A tyrosine on one of the target's helices, next to a phenylalanine, is the landmark of this site. The target is an excisionase family DNA binding protein from Microbacterium natoriense, and the binder is a nanobody. Every structure and binding effect here is computed, and none is an experimental finding.

Target sequence: MNDDNRQGQLPIDLPGLPRLFTIPQLAEYFGVSVRTVEGWNSRGGGPRSVKIGRHVRYTEDSIREYLASRSVT

Starting nanobody: QVQLVESGGGLVQPGGSLRLSCAASGSISSISLRGWYRQAPGKQRELVAHISSRGIAIYADSVKGRFTISRDNAKNTVYLQMNSLKPEDTAVYYCNELEWLGGPDSPYPDLWVASWGQGTQVTVSS

Backbone model:
Amino acid sequence: MNDDNRQGQLPIDLPGLPRLFTIPQLAEYFGVSVRTVEGWNSRGGGPRSVKIGRHVRYTEDSIREYLASRSVT
Amino acid sequence: QVQLVESGGGLVQPGGSLRLSCAASGSISSISLRGWYRQAPGKQRELVAHISSRGIAIYADSVKGRFTISRDNAKNTVYLQMNSLKPEDTAVYYCNELEWLGGPDSPYPDLWVASWGQGTQVTVSS
């Protein structure tokens, strides 16, 4: 049995499951600071987030939606 | 201003492969995301794939496992390798760049500026 911990160890690249991004991983994807992503989250902008327990996460779907919305202008 | 030049489109039979290229010049920001969209006749433009400056890729579900996006930062060029092509992949493919104009810590999510290439036709037909 592996040491699975339900909190703070959500797999990012498991086959067949949606990839979830943490706030720091989202910042790395967009090339902006963690503080910038936190600002998006607190102001109600940026990619749509989901909450898993106390943790904020972002799905690939929410990132695709956000990218598309920024690309129409 | 950013200029994006696409190449590599064409006519191919189902099951075939094509590789699209998009060279960029004139970028003013070091923070940019690059991608490919497609638009079939009578349909809305849809995201196919996007890639971060560090090579992290996101794909539409309809192309996962068949298409691969990559970038060569030294050449400012992004590629889309399209394998196992299907007739439903027929579309004009557009290269895209999003540049971030905010400072390092800007909280505003709408500081992205989009640039587009001219489009390249991909036709998958027997």
């Amino acid at each position: 049995m592996n040491d699975d911990n339900r909190q703070g160890q959500l797999p990012i690249d498991l086959p067949g499951l949606p990839r979830l991004f943490t706030i720091p991983q989202l910042a790395e994807y967009f090339g902006v600071s963690v503080r910038t992503v936190e600002g998006w989250n607190s102001r109600g902008g940026g990619p749509r987030s989901v909450k898993i327990g106390r943790h904020v996460r972002y799905t690939e779907d929410s990132i695709r939606e956000y990218l598309a919305s920024r690309s129409v202008t | 201003q950013v200029q994006l030049v696409e190449s590599g489109g064409g006519l191919v039979q189902p099951g075939g492969s094509l590789r699209l290229s998009c060279a960029a010049s004139g970028s003013i920001s070091s923070i940019s995301l690059r991608g490919w969209y497609r638009q079939a006749p009578g349909k809305q433009r849809e995201l196919v794939a996007h890639i971060s400056s560090r090579g992290i890729a996101i794909y539409a579900d309809s192309v996962k496992g068949r298409f691969t996006i990559s970038r060569d930062n030294a050449k400012n060029t992004v590629y889309l390798q399209m394998n196992s092509l299907k007739p439903e992949d027929t579309a004009v493919y557009y290269c895209n760049e999003l540049e971030w104009l905010g400072g390092p810590d800007s909280p505003y999510p709408d500081l992205w500026v989009a640039s587009w290439g001219q489009g390249t036709q991909v036709t998958v037909s027997s």

Numbering runs sequentially along each chain. At the start, CDR1 and CDR2 cover target Tyr29 and Phe30, the framework lies along the helix from Glu60 to Ser71, and CDR3 reaches Thr36 and Trp40. All swaps are in the binder, and each mutant is built on and compared with the current lead, the best design so far.

N96A and S106I replace an asparagine grazing target Ser71 and a serine whose backbone hydrogen-bonds to target Thr36. On the matter of this pair, predicted binding is about unchanged, and the lead stays. Neither new residue holds a contact, suggesting that this backbone bond is dispensable here.

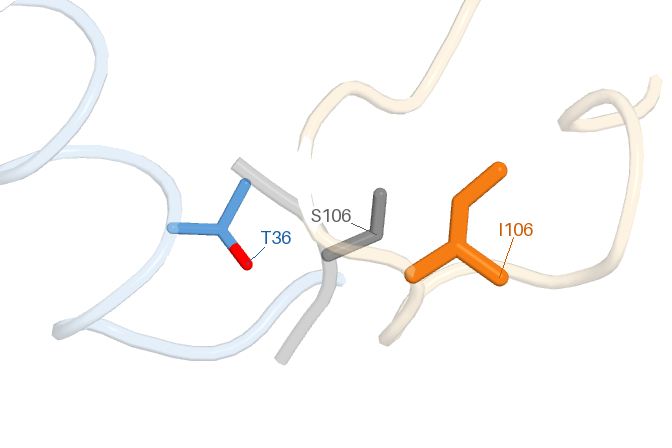
S106I near Thr36, with the old side chain gray, the new one orange and the target blue. The close-ups each come from a single predicted structure, whose polar contacts are dashed; some don't hold up in repeat predictions, and the text doesn't count them.

I58L changes an isoleucine resting on target Tyr29, Ile63 and Arg64, while S106N revisits the serine at target Thr36. Following these swaps, the target is expected to be bound better, and both carry forward. Leu58 also reaches target Phe21 and Glu60, and Asn106 keeps the backbone bond. Leucine branches farther from the backbone and may fit this largely hydrophobic patch better, though neither swap is isolated.

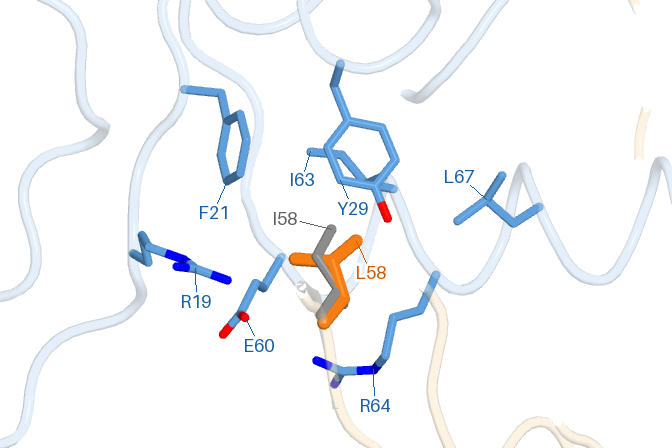
I58L among target Phe21, Tyr29, Glu60 and Ile63.

H50Y, R54T and D105E alter a contact with target Leu67 and salt bridges to target Glu28 and Arg35, respectively. Summary for the trio: a neutral prediction, not adopted. Tyr50 hydrogen-bonds to target Tyr29 and Ser71, and Thr54 to Glu28, while Glu105 disengages. The new bonds may offset the lost bridges.

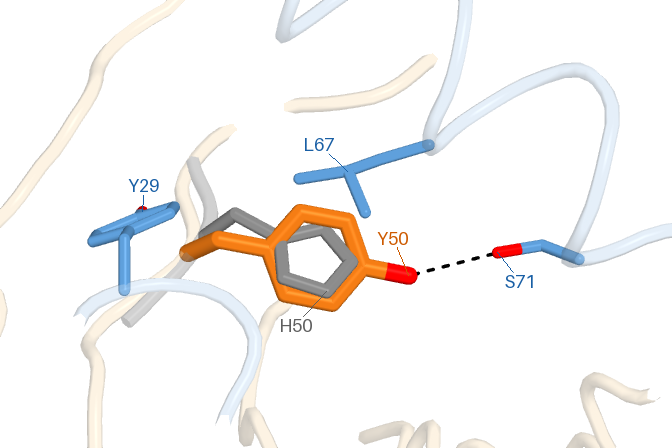
H50Y beside target Tyr29, Leu67 and Ser71.

G103D, P109G, L111P and A114S all fall in CDR3. Pro109 touches target Trp40, Gly45 and Tyr66, Ala114 touches Ser71, and the others lack steady partners. Modelled binding improves, making this the current lead. The Gly109 backbone bonds to target Trp40, binder Asp110 settles against that ring, and Ser114 bonds to the target Ser71 backbone. A reshaped loop and the added hydroxyl may both help.

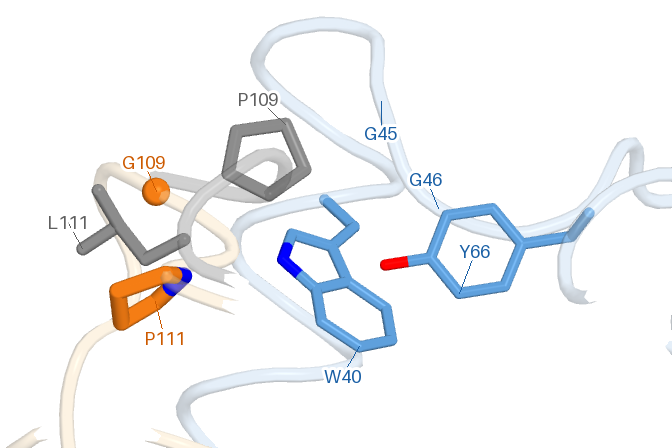
P109G and L111P with target Trp40, Gly45 and Tyr66.

S52W and I56Q change residues lying against target Tyr29, and D105Y removes the partner of target Ser33 and Arg35. Following these swaps, predicted binding is far worse than the lead's. No reliable pose emerges, so crowding at Tyr29 and the lost charge are only candidate explanations.

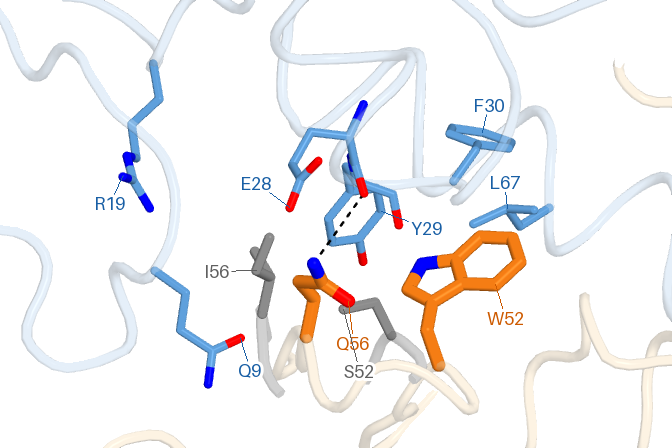
I56Q and S52W near target Glu28, Tyr29 and Phe30.

L33W enlarges the leucine resting on target Phe30. Summary for L33W: a large predicted setback. Trp33 touches target Tyr29, Phe30 and Leu67 and hydrogen-bonds to Tyr29, but binder Ser52 and Arg54 lose packing. The indole probably needs more room than the site offers and displaces CDR2.

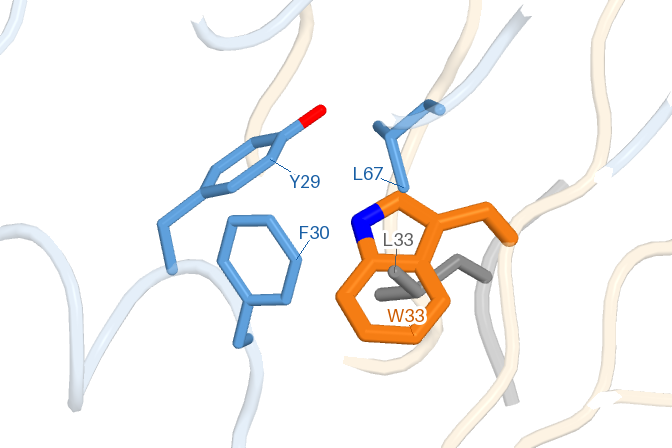
L33W against target Tyr29, Phe30 and Leu67.

I56F, P107N, G109T and S114A alter contacts with target Glu28 and Tyr29, Arg35, Trp40 and Ser71, in that order. On the matter of this set, computed binding suffers. Phe56 adds target Leu10, but Asn107 and Thr109 only skim the surface, Ala114 loses the hydrogen bond, and binder Asp105 loses its salt bridge. A looser CDR3 is a plausible cause.

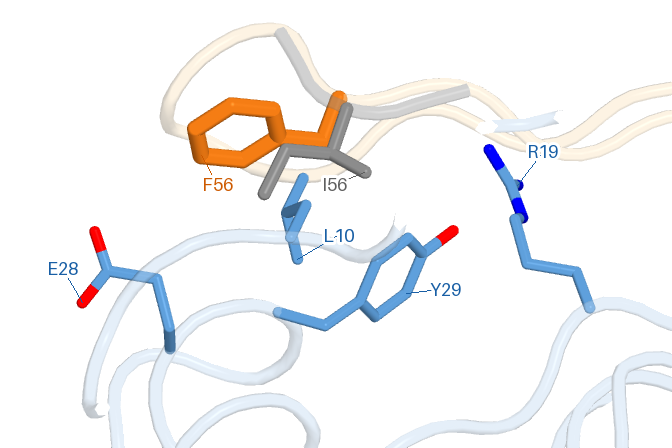
I56F with target Leu10, Glu28 and Tyr29.

L33Y, Y59S, P107D and Y108M replace residues that meet target Phe30, Arg64, Arg35 and Arg43, respectively. Following these swaps, the target is expected to be bound far less well. The mutant cannot be placed with confidence. A large ring at binder position 33 is suspect, given L33W, but may share the blame.

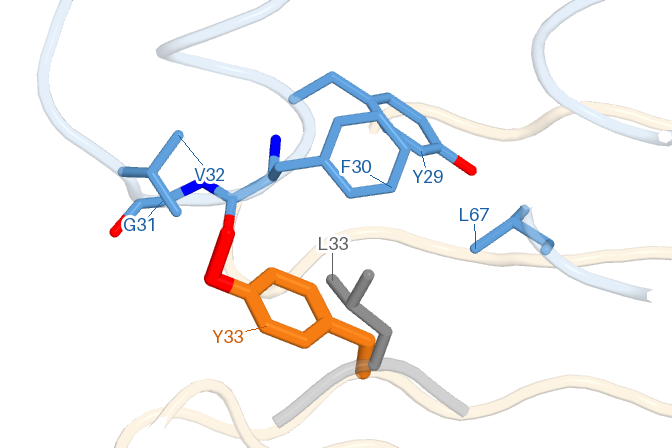
L33Y near target Tyr29, Phe30 and Leu67.

L58I, D103G, N106S and S114A restore starting residues. Leu58 sits in the target Phe21 patch, Asp103 has no steady partner, and Asn106 and Ser114 bond to target Thr36 and Ser71. Summary for the reversion: a predicted setback. Ile58 trades Phe21 for target Arg64 and Leu67, and Ala114 gives up its hydrogen bond; either could matter.

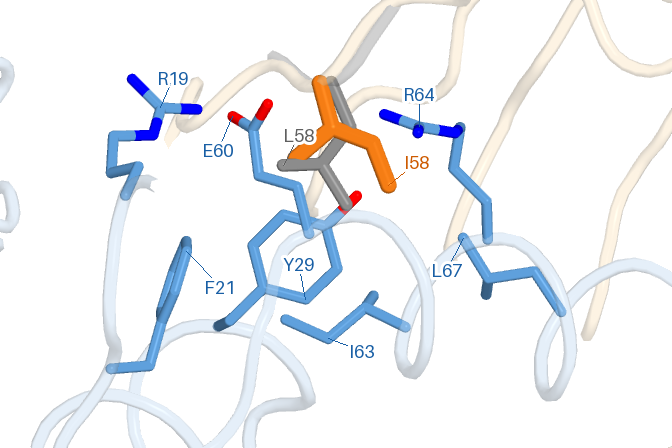
L58I among target Phe21, Tyr29, Arg64 and Leu67.

R54Y, L98F and Y108A change the salt bridge to target Glu28 and the packing against target Arg70 and Arg43. Modelled binding suffers badly. Tyr54 still touches Glu28 but has no charge to pair, Phe98 stays on Arg70, and Ala108 hardly reaches Arg43. Contacts also lapse elsewhere, suggesting a shifted fit.

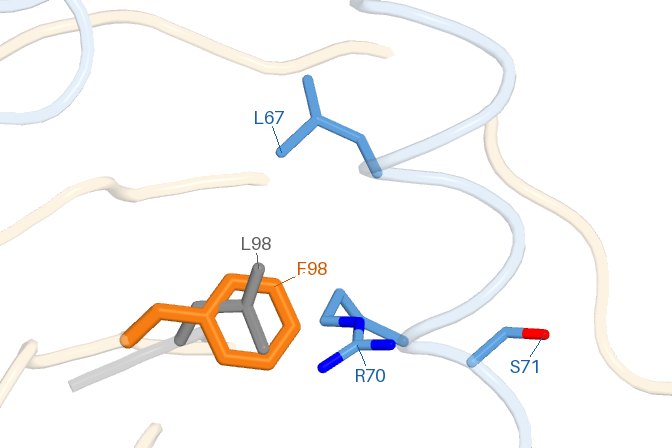
L98F beside target Leu67, Arg70 and Ser71.

R54S and I56F alter neighbours of target Glu28, and W112R replaces a tryptophan that lies on target Phe30 and Arg70 and bonds to Tyr66. Following these swaps, predicted binding falls far below the lead's. Arg112 finds no steady partner, and Ser54 and Phe56 largely release Glu28. Trading an aromatic ring for a positive charge near Arg70 is probably costly.

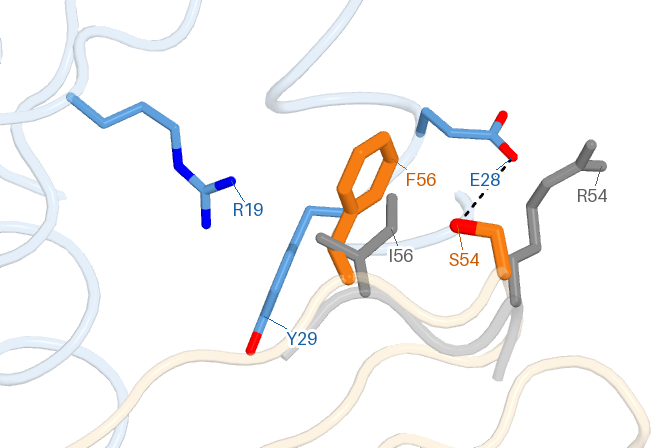
I56F and R54S with target Arg19, Glu28 and Tyr29.

L101I changes a CDR3 residue with no lasting target contact. Summary for L101I: a predicted improvement, carried forward. Ile101 has no steady partner either, so the contacts do not explain the gain.

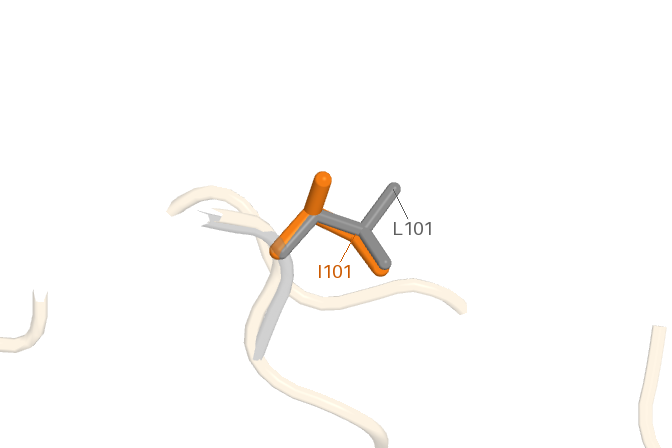
L101I, with no target residue close enough to draw.

A57R replaces an alanine whose backbone bonds to target Arg19. On the matter of A57R, computed binding is essentially unaffected, and the lead stands. That bond disappears, perhaps balanced by new contacts from other binder residues to target Leu67 and Tyr29.

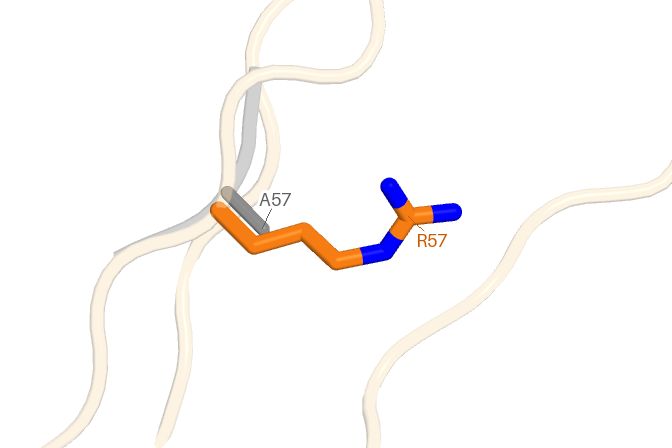
A57R, with no target residue in drawing range.

I31M, I56F, N96I and P107L change residues at target Gly31, Glu28 and Tyr29, the fringe of Ser71, and Arg35. Following these swaps, the target is expected to be bound much more weakly. With no dependable pose, the cause stays open.

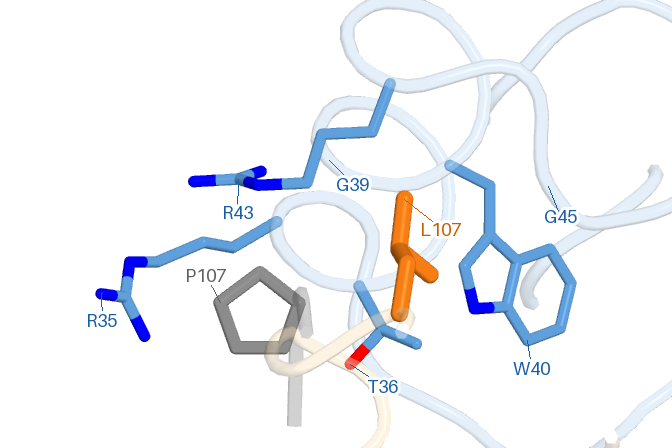
P107L laid onto the earlier design's pose, near target Arg35, Trp40 and Arg43.

S52G removes a side chain resting on target Tyr29, while A57I and P104G change residues whose backbones bond to target Arg19 and to Ser33 and Thr36. Summary for the three: a predicted improvement, and a new lead. The backbone bonds persist and Gly52 only brushes Tyr29, while binder His50 gains that ring and Tyr37 and Leu47 engage target Leu67. Binder Arg54 loses its salt bridge. The glycines may let the loops settle, though no swap earns individual credit.

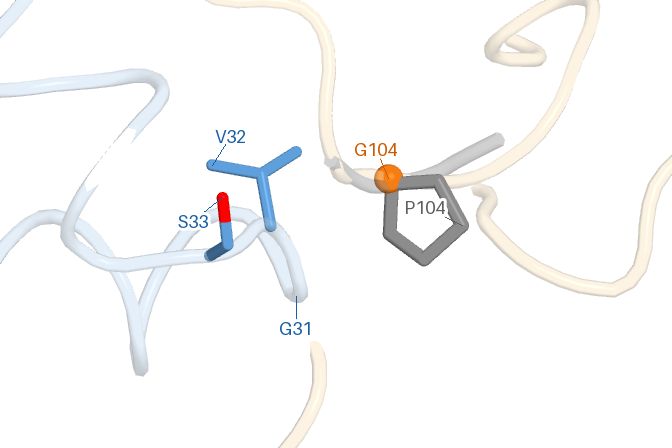
P104G beside target Gly31, Val32 and Ser33.

P107L and S114D replace the proline on target Arg35 and the serine bonded to target Ser71. On the matter of this pair, modelled binding suffers severely. Leu107 moves to target Arg43 and Asp114 pairs with Arg70, while binder Tyr37 and Leu58 lose contacts. The new salt bridge seems not to repay a disturbed fit.

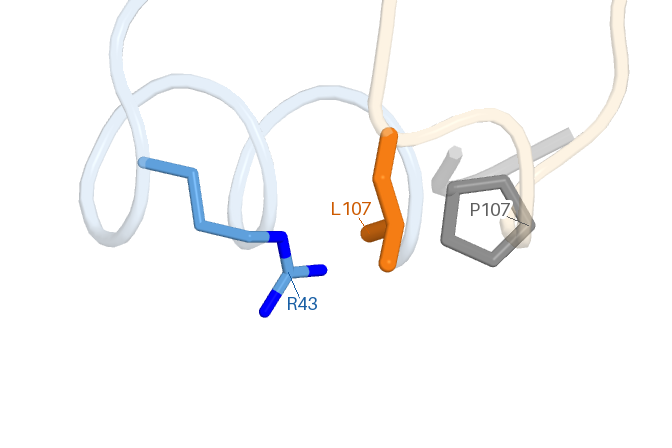
P107L near target Arg43, with the old binder laid onto the new pose.

L98F, now alone, enlarges the leucine against target Arg70. Following L98F, the target is predicted to be bound far worse. Phe98 adds target Leu67 and Ser71, but binder Tyr37 loses its hydrogen bonds to both and its packing on Ala68. The ring probably pushes Tyr37 off the helix, and may also have hurt the earlier mutant containing it.

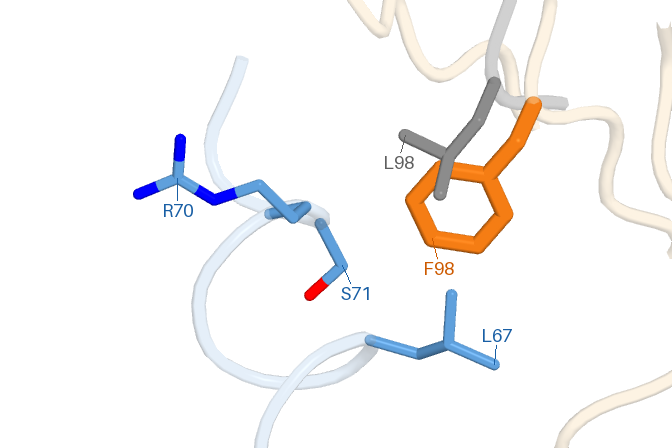
L98F with target Leu67, Arg70 and Ser71.

I56V, I57A, N106S and S114A shrink residues at target Phe21 and Tyr29, Arg19, Thr36 and Ser71. Summary for this trimming: a computed setback. The partners remain, but Ala114 lacks the hydroxyl that bonds to Ser71, a likely contributor alongside the reduced hydrophobic bulk.

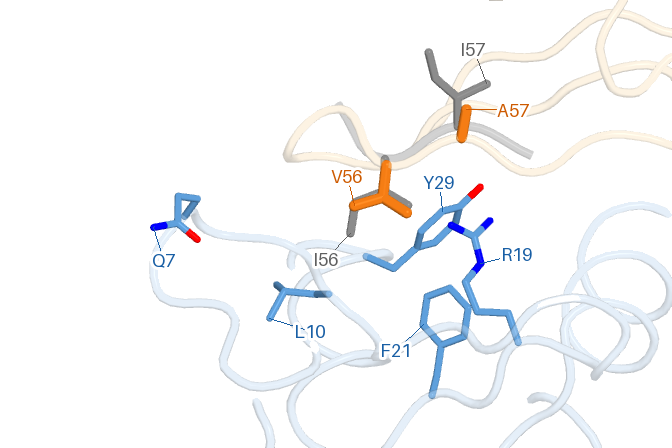
I56V and I57A near target Arg19, Phe21 and Tyr29.

I51Q, S53N, N106H and G109R span two loops. Ile51 grazes target Tyr29, Ser53 bonds to the target backbone at Glu28, Tyr29 and Gly31, and the other two bond through their backbones to target Thr36 and Trp40. Predicted binding suffers. The bonds from 106 and 109 survive, but Asn53 keeps only Tyr29, suggesting that a short hydroxyl suits this helix end better.

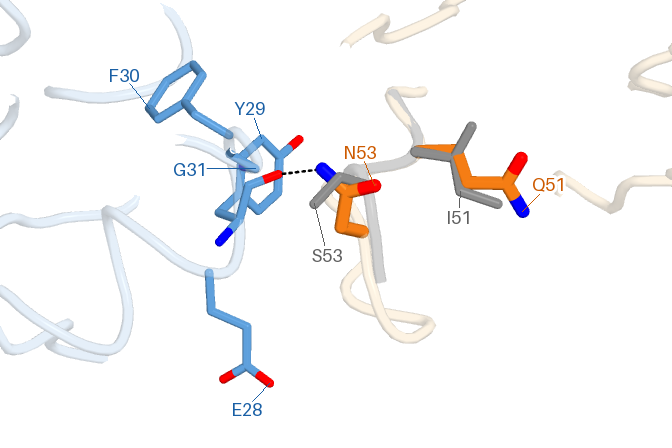
S53N and I51Q with target Glu28, Tyr29 and Gly31.

The best design overall is the lead formed by S52G, A57I and P104G, which also carries I58L, L101I, G103D, S106N, P109G, L111P and A114S. It is predicted to bind far better than the start, with a confidently modelled interface.

Final sequence: QVQLVESGGGLVQPGGSLRLSCAASGSISSISLRGWYRQAPGKQRELVAHIGSRGIILYADSVKGRFTISRDNAKNTVYLQMNSLKPEDTAVYYCNELEWIGDGDNPYGDPWVSSWGQGTQVTVSS

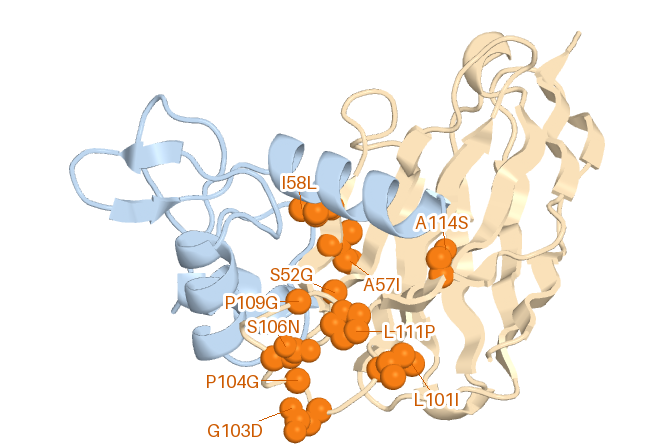
The final complex, with the target pale blue, the binder pale orange and side chains that differ from the start as orange spheres.

The predictions favor medium-sized aliphatic side chains against this target's helices: binder Leu33 on Phe30, Leu98 on Arg70, and Ile56 and Leu58 on Phe21 and Tyr29. The favored design keeps its established aromatics, with Tyr37 along target Leu67 to Ser71, Trp100 on target Val32, Thr36 and Trp40, and Trp112 on target Phe30 and Arg70. Small hydroxyls at binder 53 and 114 bond to the target backbone, while glycines at 104 and 109 suffice for backbone bonds to target Ser33, Thr36 and Trp40.

The clearest thing to avoid is a bulky ring at binder 33 or 98, where single swaps add local contacts yet sharply weaken predicted binding. Replacing binder Ile56, Pro107, Trp112 or Ser114 also looks unfavorable, though that evidence comes only from combined swaps.